A tryptophan, the only aromatic residue in the loops of the site, stands out on the target, a bacterial DUF995 domain-containing protein. The same loops carry several acidic side chains, and the neighbouring strands are rich in tyrosine and tryptophan. The binder is a nanobody (VHH). Every structure and binding outcome here is a prediction, with no experimental measurement behind it.

Target sequence: MNRTAAVLAFALLPGTGLAQDTPPLTAEAFEALVEGKTMDTHDQGGSYGVETFLPGRRAIWRDAVQCLEGTWRPQDDMICFDYIGEPWAYCWTYHDMGDALMGLYEGNPEAEPIMLYPTDSIVTCDGFLGA

Starting nanobody: QLQLVESGGGLVQAGGSLRLSCTASGRYLSMGWFRQGPGKEREFVARIRSLFGSIYYADSVKGRFTISRDNAKNTLYLQMNSLKSEDTAVYYCAATNGGDFGDSDDIDSWGKGTRVTVSS

Folding the sequences together gives this model.
Amino acid sequence: MNRTAAVLAFALLPGTGLAQDTPPLTAEAFEALVEGKTMDTHDQGGSYGVETFLPGRRAIWRDAVQCLEGTWRPQDDMICFDYIGEPWAYCWTYHDMGDALMGLYEGNPEAEPIMLYPTDSIVTCDGFLGA
Amino acid sequence: QLQLVESGGGLVQAGGSLRLSCTASGRYLSMGWFRQGPGKEREFVARIRSLFGSIYYADSVKGRFTISRDNAKNTLYLQMNSLKSEDTAVYYCAATNGGDFGDSDDIDSWGKGTRVTVSS
């Protein structure tokens, strides 16, 4: 199944008025796209972390300073992440852009979007980076 | 509604260090610092995403300033080293759940500011 990322982050196309009209992914659709993969997460400054998605709606987040294990769950039209040791959940709407997923924090179209690019890697918190 | 409270400002000699703190009363995706020097507009200094650790610095402070966050205390820190007279400013804690953090118009909440004076 071919996925084409024709859409850059919302802020990269000024003056076009590009609105993300794609409906949010359901939990089942999100799961089918991410399970078994590591998603390389970008904002306007490029890649800043990766998230590995495992069976049972489990997730492992890793960036330059931390590695967190958690789970995700649907809430309304959002996907909410609960990480062990963190005081609150983070909730997003995700939108299939072809070769990437676009995430909007709490579904806010004015928010700086994130972009998730699939990779073949699997990341764990085992080893030498602060676990 | 949501509050940001800064502390740690003061008078310091050039070459010295200060550590600013900002405690938030609520959840934000991104937190960071802006500063406003005498006769200047408010400018971006640094930001960090609360959970995911995405960190950006203005070019003028890279290598000298370090932003960090203690999520359990909902507290943001700015360690300022090798201070210069041009770092003299009121430093504002800022937070947003959306928008471009580098643009002051996109900030959802501001602190009242803490003054930093760097004497030569």

Numbering is sequential along each chain and follows no antibody scheme. Each round is made from, and compared with, the best design so far, called the template. The first template is the starting nanobody, which cannot be placed on the target with confidence.

Round 1 combines L29→N in CDR1 with G98→R in CDR3, and predicted binding is about the same. In the variant, binder N29 rests against target Y105, and R98 forms a salt bridge with target E110. The charge pairing is plausible, but the two edits together bring no clear gain, and the template stays unchanged.

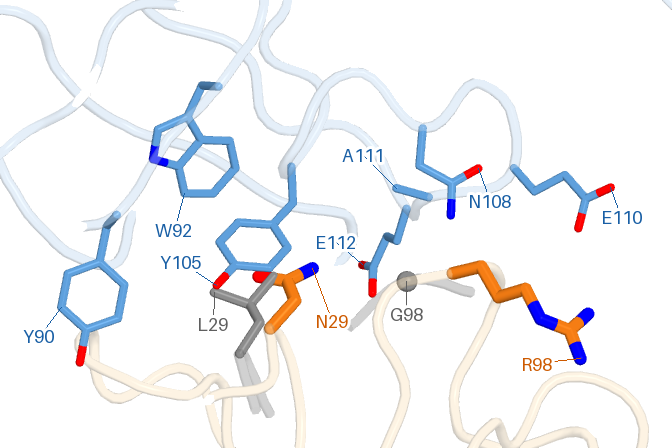
L29→N and G98→R near target Y105 and E110, with old side chains in gray, new ones in orange and target residues in blue. Dashes in these pictures mark polar contacts in a single prediction; a bond that most other predictions lack is treated as absent in the text.

Round 2 makes R49→S, L51→P and G98→R, which together are expected to help. In CDR2, S49 hydrogen-bonds to target D43 and P51 lies against target Y90, while R98 in CDR3 meets target E110. Proline rings often sit well on aromatic faces, which may contribute, although no edit is isolated. All three enter the template.

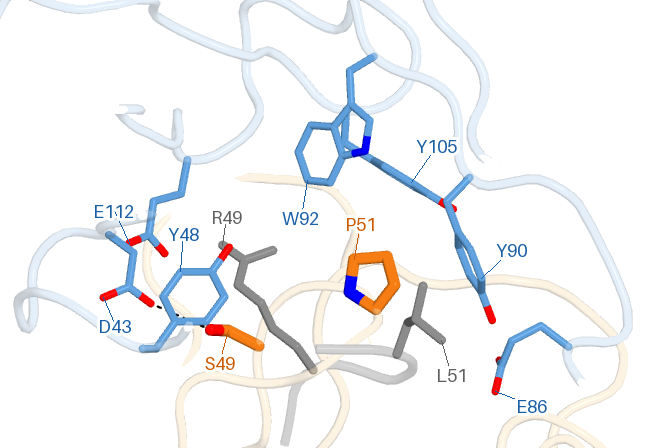
L51→P and R49→S with target D43, Y90 and W92.

In round 3, Y28→T and L29→N give stronger predicted binding. Binder Y28 has no consistent partner, and its replacement only grazes target Y105. Position 29 lies against Y105 as either leucine or asparagine. Elsewhere, binder N71 loses a hydrogen bond to target Y90. These contacts do not explain the gain. Both edits are carried forward.

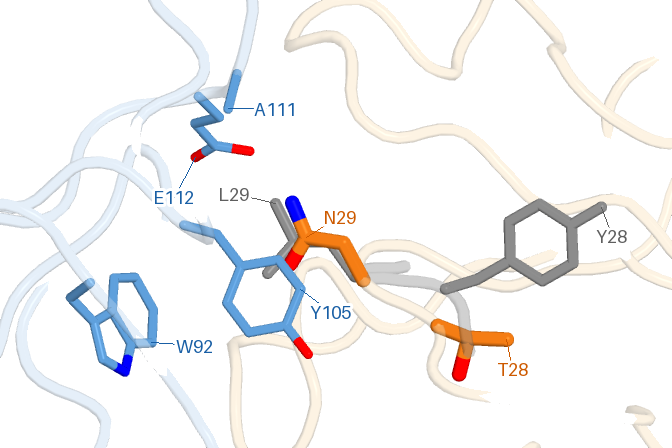
Y28→T and L29→N beside target W92 and Y105.

Round 4 introduces R27→G and N29→W, and predicted binding is much weaker. In the template, R27 lies along target W88 and forms a salt bridge with target E106, while N29 meets target Y105. The variant cannot be placed reliably. Glycine removes the side chain behind both arginine interactions, and tryptophan may be too bulky at position 29. Neither edit is kept.

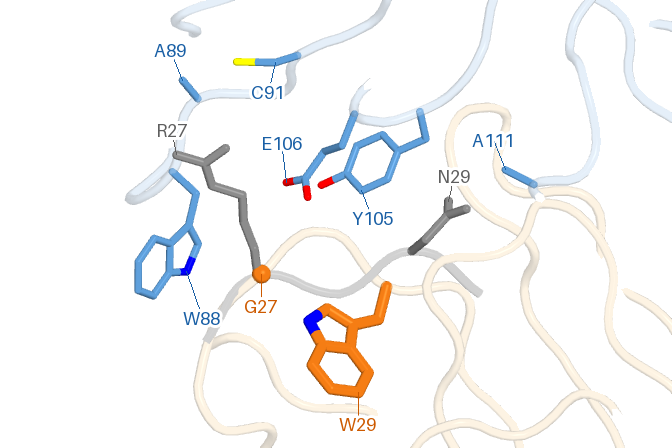
R27→G and N29→W, overlaid on the template's pose, with target W88, Y105 and E106.

Round 5 makes the single edit M31→I, which is expected to help greatly. Neither side chain keeps a contact with the target, and this position at the end of CDR1 usually faces the nanobody core. The gains appear elsewhere: binder P51 now reaches target W92, F52 meets target E86, and N71 hydrogen-bonds to the same glutamate. The β-branched isoleucine may adjust the packing beneath the binding loops. It joins the template.

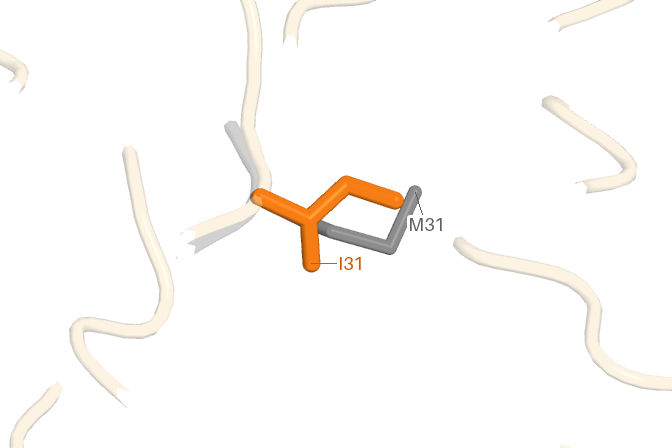
M31→I, with no target residue near enough to be drawn.

With S54→I in round 6, predicted binding weakens sharply. Binder S54, in CDR2, is tied to target D43 by hydrogen bonds, including one from its backbone. Isoleucine has no hydroxyl to offer the carboxylate and adds nonpolar bulk beside it, which probably explains why no dependable complex emerges. The template retains serine.

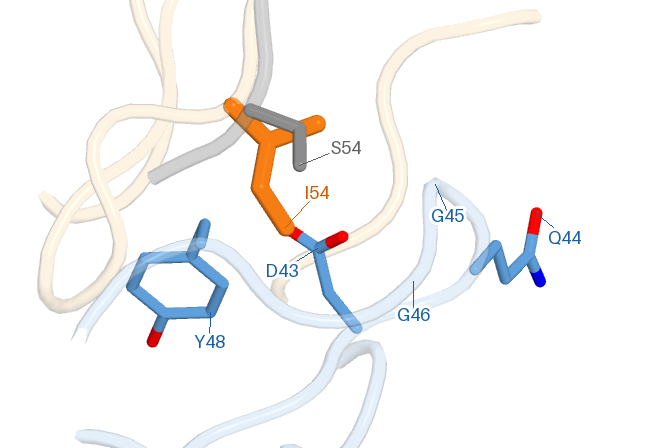
S54→I, superposed on the template's pose, near target D43, G45 and Y48.

Round 7 brings S30→A, G102→K and S104→P, and predicted binding is stronger. None of these positions holds a contact with the target before or after, so the interface offers no direct explanation. Proline might stiffen CDR3, and lysine might complement the acidic target from a distance, but the contributions cannot be separated. The variant becomes the template.

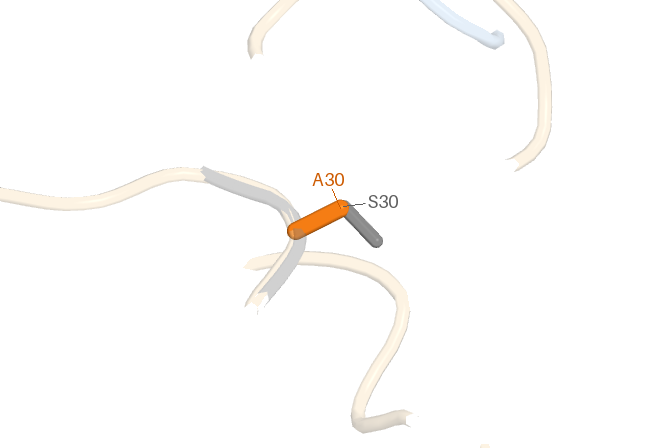
S30→A, with no target residue within drawing range.

Round 8 pairs S54→V with D100→N, a combination expected to hurt badly. The template's D100 only skims target Q44 and E112, whereas S54 hydrogen-bonds to target D43. The variant has no well-defined placement. Loss of the serine hydroxyl is the likelier cause, given round 6, though D100→N may share the blame. Both are dropped.

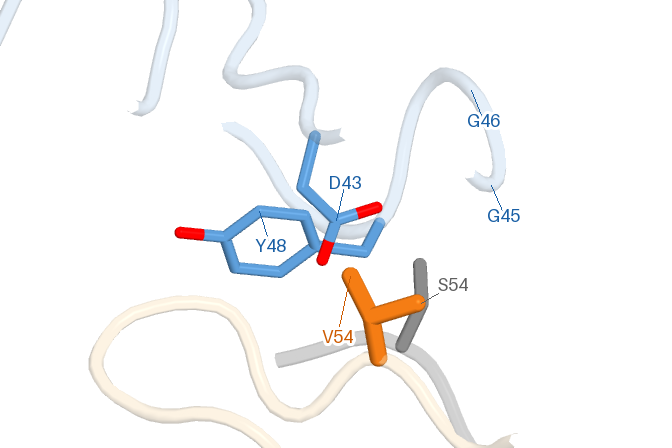
S54→V, laid onto the template's pose, beside target D43, G46 and Y48.

In round 9, R27→Y, N97→D and R98→Y leave predicted binding far weaker. Binder Y27 contacts target W88 and Y90 but cannot form the salt bridge to E106. The template's N97 lies against target Y105, hydrogen-bonds to its backbone and uses its own backbone to bond with target N108. D97 keeps only glancing contacts, while Y98 still meets target E110. Removing two positive charges and adding a negative one probably suits this acidic loop poorly. The template stands.

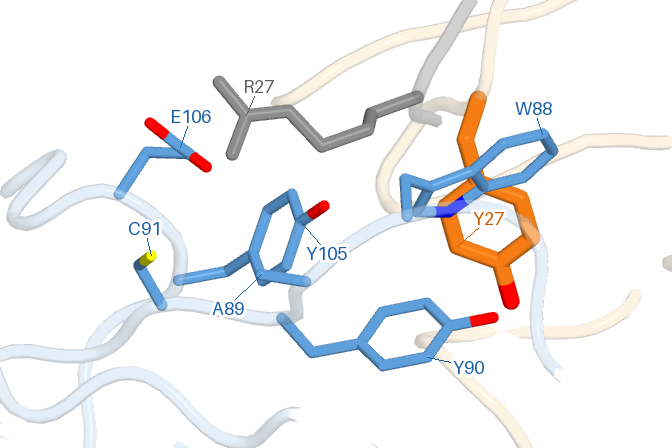
R27→Y among target W88, Y90 and E106.

Round 10 tests P51→M alone, and it is expected to hurt severely. Binder P51 nestles among target Y90, W92 and Y105, and with methionine the nanobody's position becomes uncertain. A long, flexible side chain may fit these rings poorly, and the edit also releases proline's restraint on the CDR2 backbone. Proline stays.

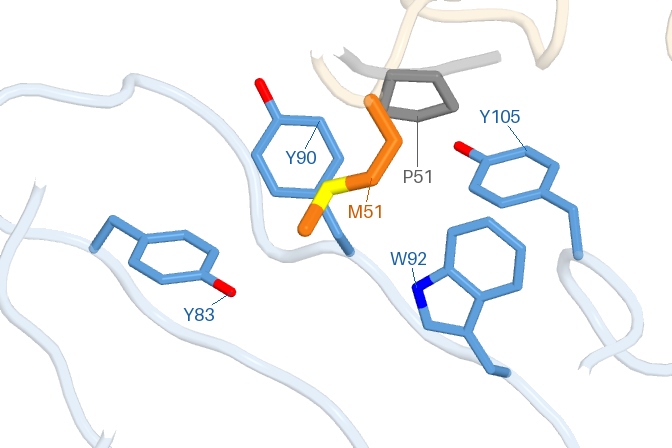
P51→M with target Y83, Y90, W92 and Y105.

Round 11 combines N29→Y, P51→G and D100→S, with much weaker predicted binding. Binder Y29 reaches target W92 as well as Y105, and R27 gains a hydrogen bond to Y105. However, G51 merely brushes target Y90, and N97 loses its bond to the Y105 backbone. Position 100 remains peripheral. The new contacts apparently cannot make up for those lost, and the edits are discarded.

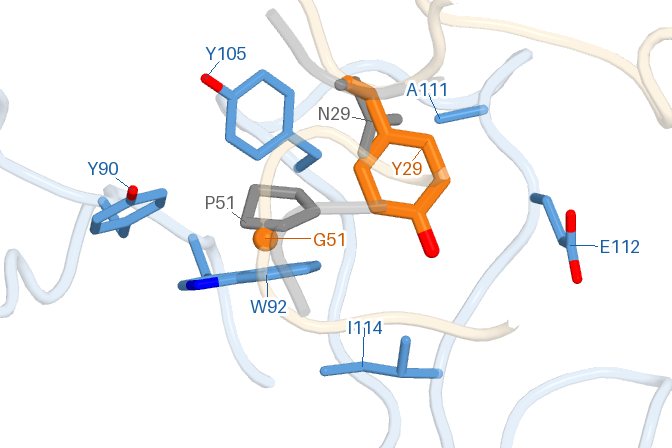
P51→G and N29→Y near target Y90, W92 and Y105.

In round 12, R98→N and D100→Y are expected to hurt considerably. Binder N98 stays against target E110 and adds a main-chain hydrogen bond with target E112, which Y100 also contacts. Meanwhile, binder N97 and G99 lose their bonds to the backbones of target Y105 and E110, respectively. This exchange suggests that CDR3 shifts into a less favorable arrangement. Neither edit is adopted.

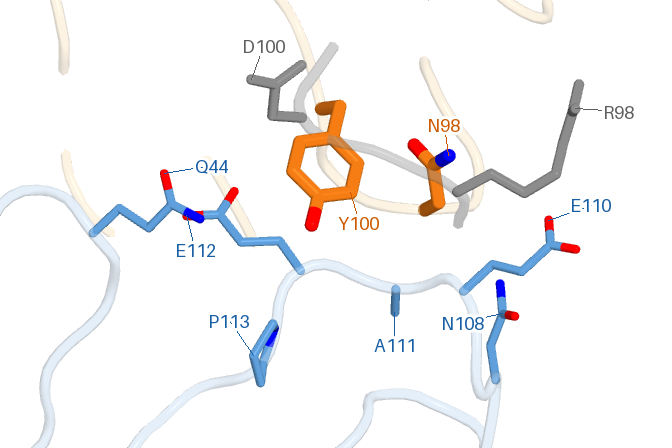
R98→N and D100→Y beside target Q44, E110 and E112.

Round 13 makes R27→T and G53→N, and predicted binding falls steeply. No reliable complex is obtained. Threonine is short and uncharged, an unlikely substitute for arginine at target W88 and E106. Binder G53 lies at the fringe of target D43 and Y48, where a side chain could crowd the interface or strain the turn. Either edit could be responsible, and both are set aside.

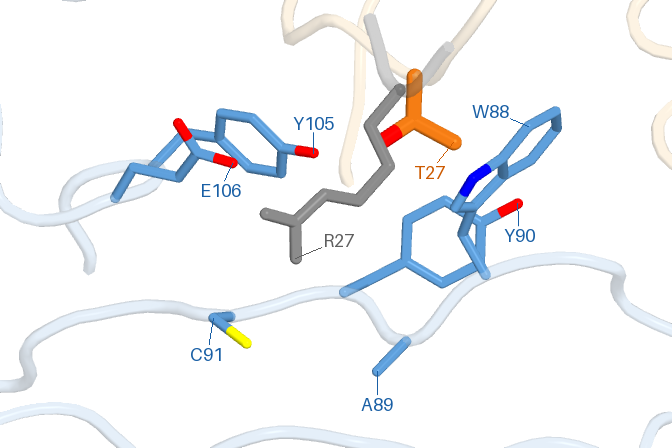
R27→T, overlaid on the template's pose, with target W88 and E106.

Round 14 introduces T28→F, P51→V and F52→Y, which are expected to hurt greatly. Binder T28 has only a marginal contact with target Y105, but P51 sits among aromatic rings and F52 is surrounded by target W61, Q66, L68, Y83, E86 and Y90. Disturbing these two adjacent, well-packed residues may be why the variant finds no convincing orientation. The template is unchanged.

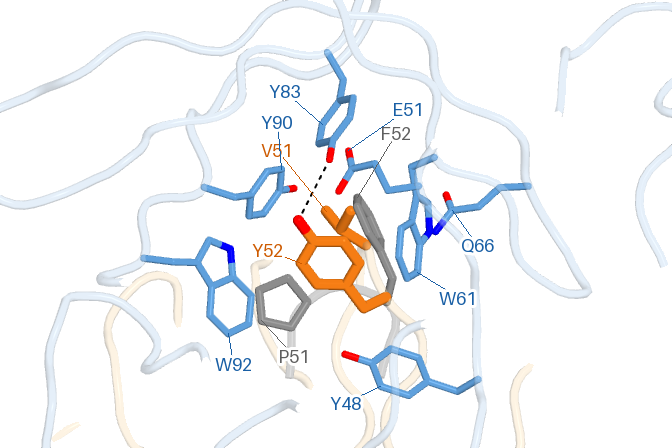
F52→Y and P51→V among target W61, Q66, Y83, Y90 and W92.

With F52→Y, Y56→S and R98→K in round 15, predicted binding is far weaker. The template's Y56 lies over target G45 and hydrogen-bonds to its backbone, a reach that serine probably lacks, while lysine preserves the charge of R98 near target E110. Both variants containing Y52 lack a trustworthy placement, hinting that its pocket tolerates a hydroxyl poorly, but neither isolates that edit. Nothing is carried forward.

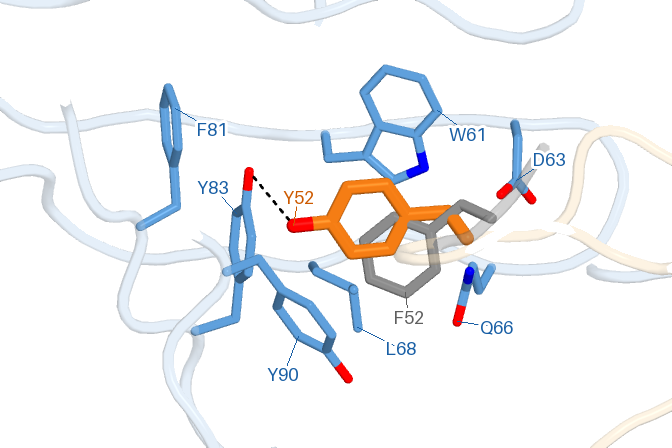
F52→Y with target W61, Q66, L68, Y83 and Y90.

Round 16 pairs T28→Y with N97→V and is expected to hurt substantially. Position 28 grazes target Y105 either way. Valine lacks the asparagine amide, and the hydrogen bonds from position 97 to target Y105 and N108 disappear. Binder R98 and G99 also lose their hold on target E110, and P51 leaves target W92. A regained bond from S49 to target D43 seems insufficient to offset this loosening, and the pair is rejected.

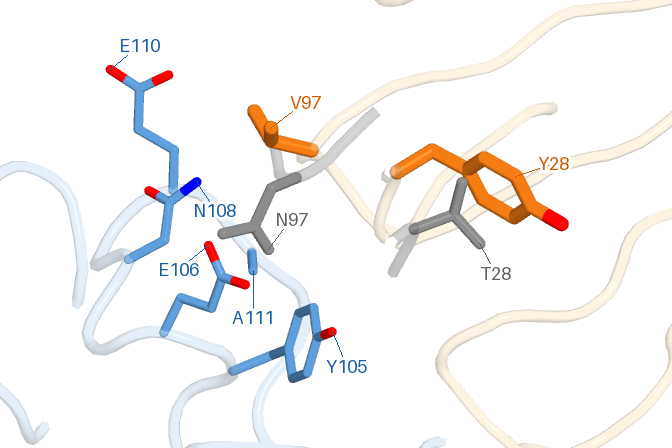
N97→V and T28→Y near target Y105, N108 and E110.

In round 17, G26→M and T28→S make predicted binding much weaker. Their faint contacts, with target W88 and Y105 respectively, persist and do not explain the result. Elsewhere, binder R27 gains contact with target Y90, but F52 parts from target E86, N97 loses its bond to the Y105 backbone, and R98 leaves target E110. An altered CDR1 conformation may be displacing the other loops. The template keeps G26 and T28.

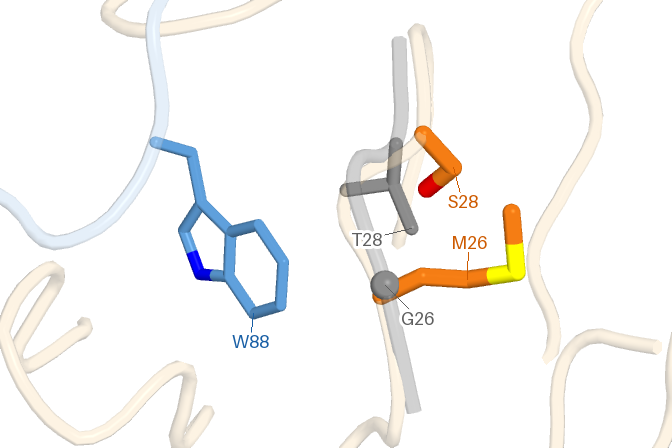
G26→M and T28→S beside target W88.

Round 18 makes F52→N and G99→K, and the pair is expected to hurt heavily. The variant's placement is unresolved. A small polar asparagine would probably leave the largely aromatic pocket around binder F52 underfilled. G99 shares a main-chain hydrogen bond with target E110, a close approach that lysine may obstruct despite its complementary charge. Neither edit is retained.

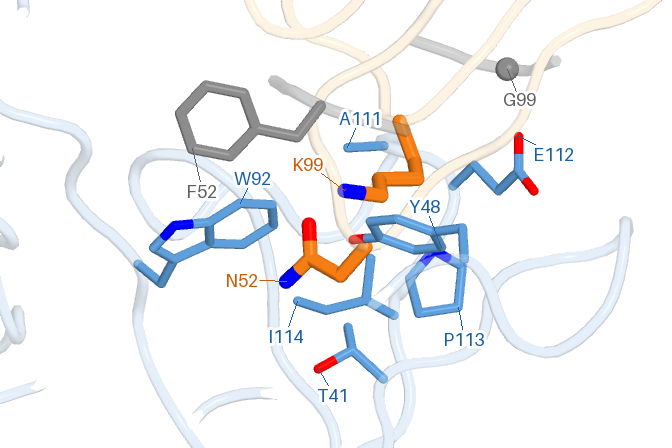
F52→N and G99→K, superposed on the template's pose, with target Y48, W92, A111 and E112.

The best design overall is the template from round 7, with far stronger predicted binding than the starting nanobody and a confidently modelled interface. It carries Y28→T, L29→N, S30→A, M31→I, R49→S, L51→P, G98→R, G102→K and S104→P.

Final nanobody: QLQLVESGGGLVQAGGSLRLSCTASGRTNAIGWFRQGPGKEREFVARISSPFGSIYYADSVKGRFTISRDNAKNTLYLQMNSLKSEDTAVYYCAATNRGDFKDPDDIDSWGKGTRVTVSS

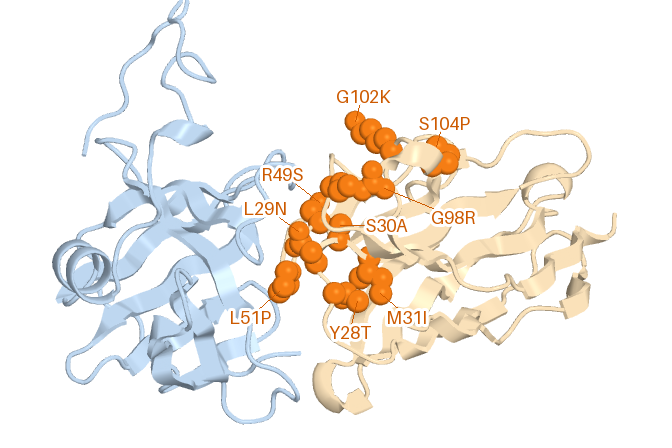
The final complex, with the target in pale blue, the binder in pale orange and side chains that differ from the start as orange spheres.

Against this target, the predictions favor a binder that fits the aromatic strands closely and meets the acidic loops with hydrogen bonds and positive charge. In CDR2, that means a compact proline at 51 against target Y90, W92 and Y105, a phenylalanine at 52 in the pocket lined by target W61, L68 and Y83, and a small hydrogen-bonding serine at 54 beside target D43. Binder Y56 extends the interface to target G45. In CDR1, R27 bridges target W88 and E106, N29 rests on target Y105, and isoleucine at 31 is favored without touching the target. Framework residues N71 and N74 meet target E86 and W88. In CDR3, the N97 amide, the R98 side chain and the G99 backbone hold the target segment from Y105 to E110.

The predictions most directly disfavor methionine at 51 and a branched hydrophobic residue at 54. Evidence from combined edits also argues against replacing R27, F52 or N97, making CDR3 more acidic, or adding side chains at glycines 26, 53 and 99. New peripheral contacts are not expected to help when they come at the cost of the hydrogen bonds between CDR3 and the target backbone.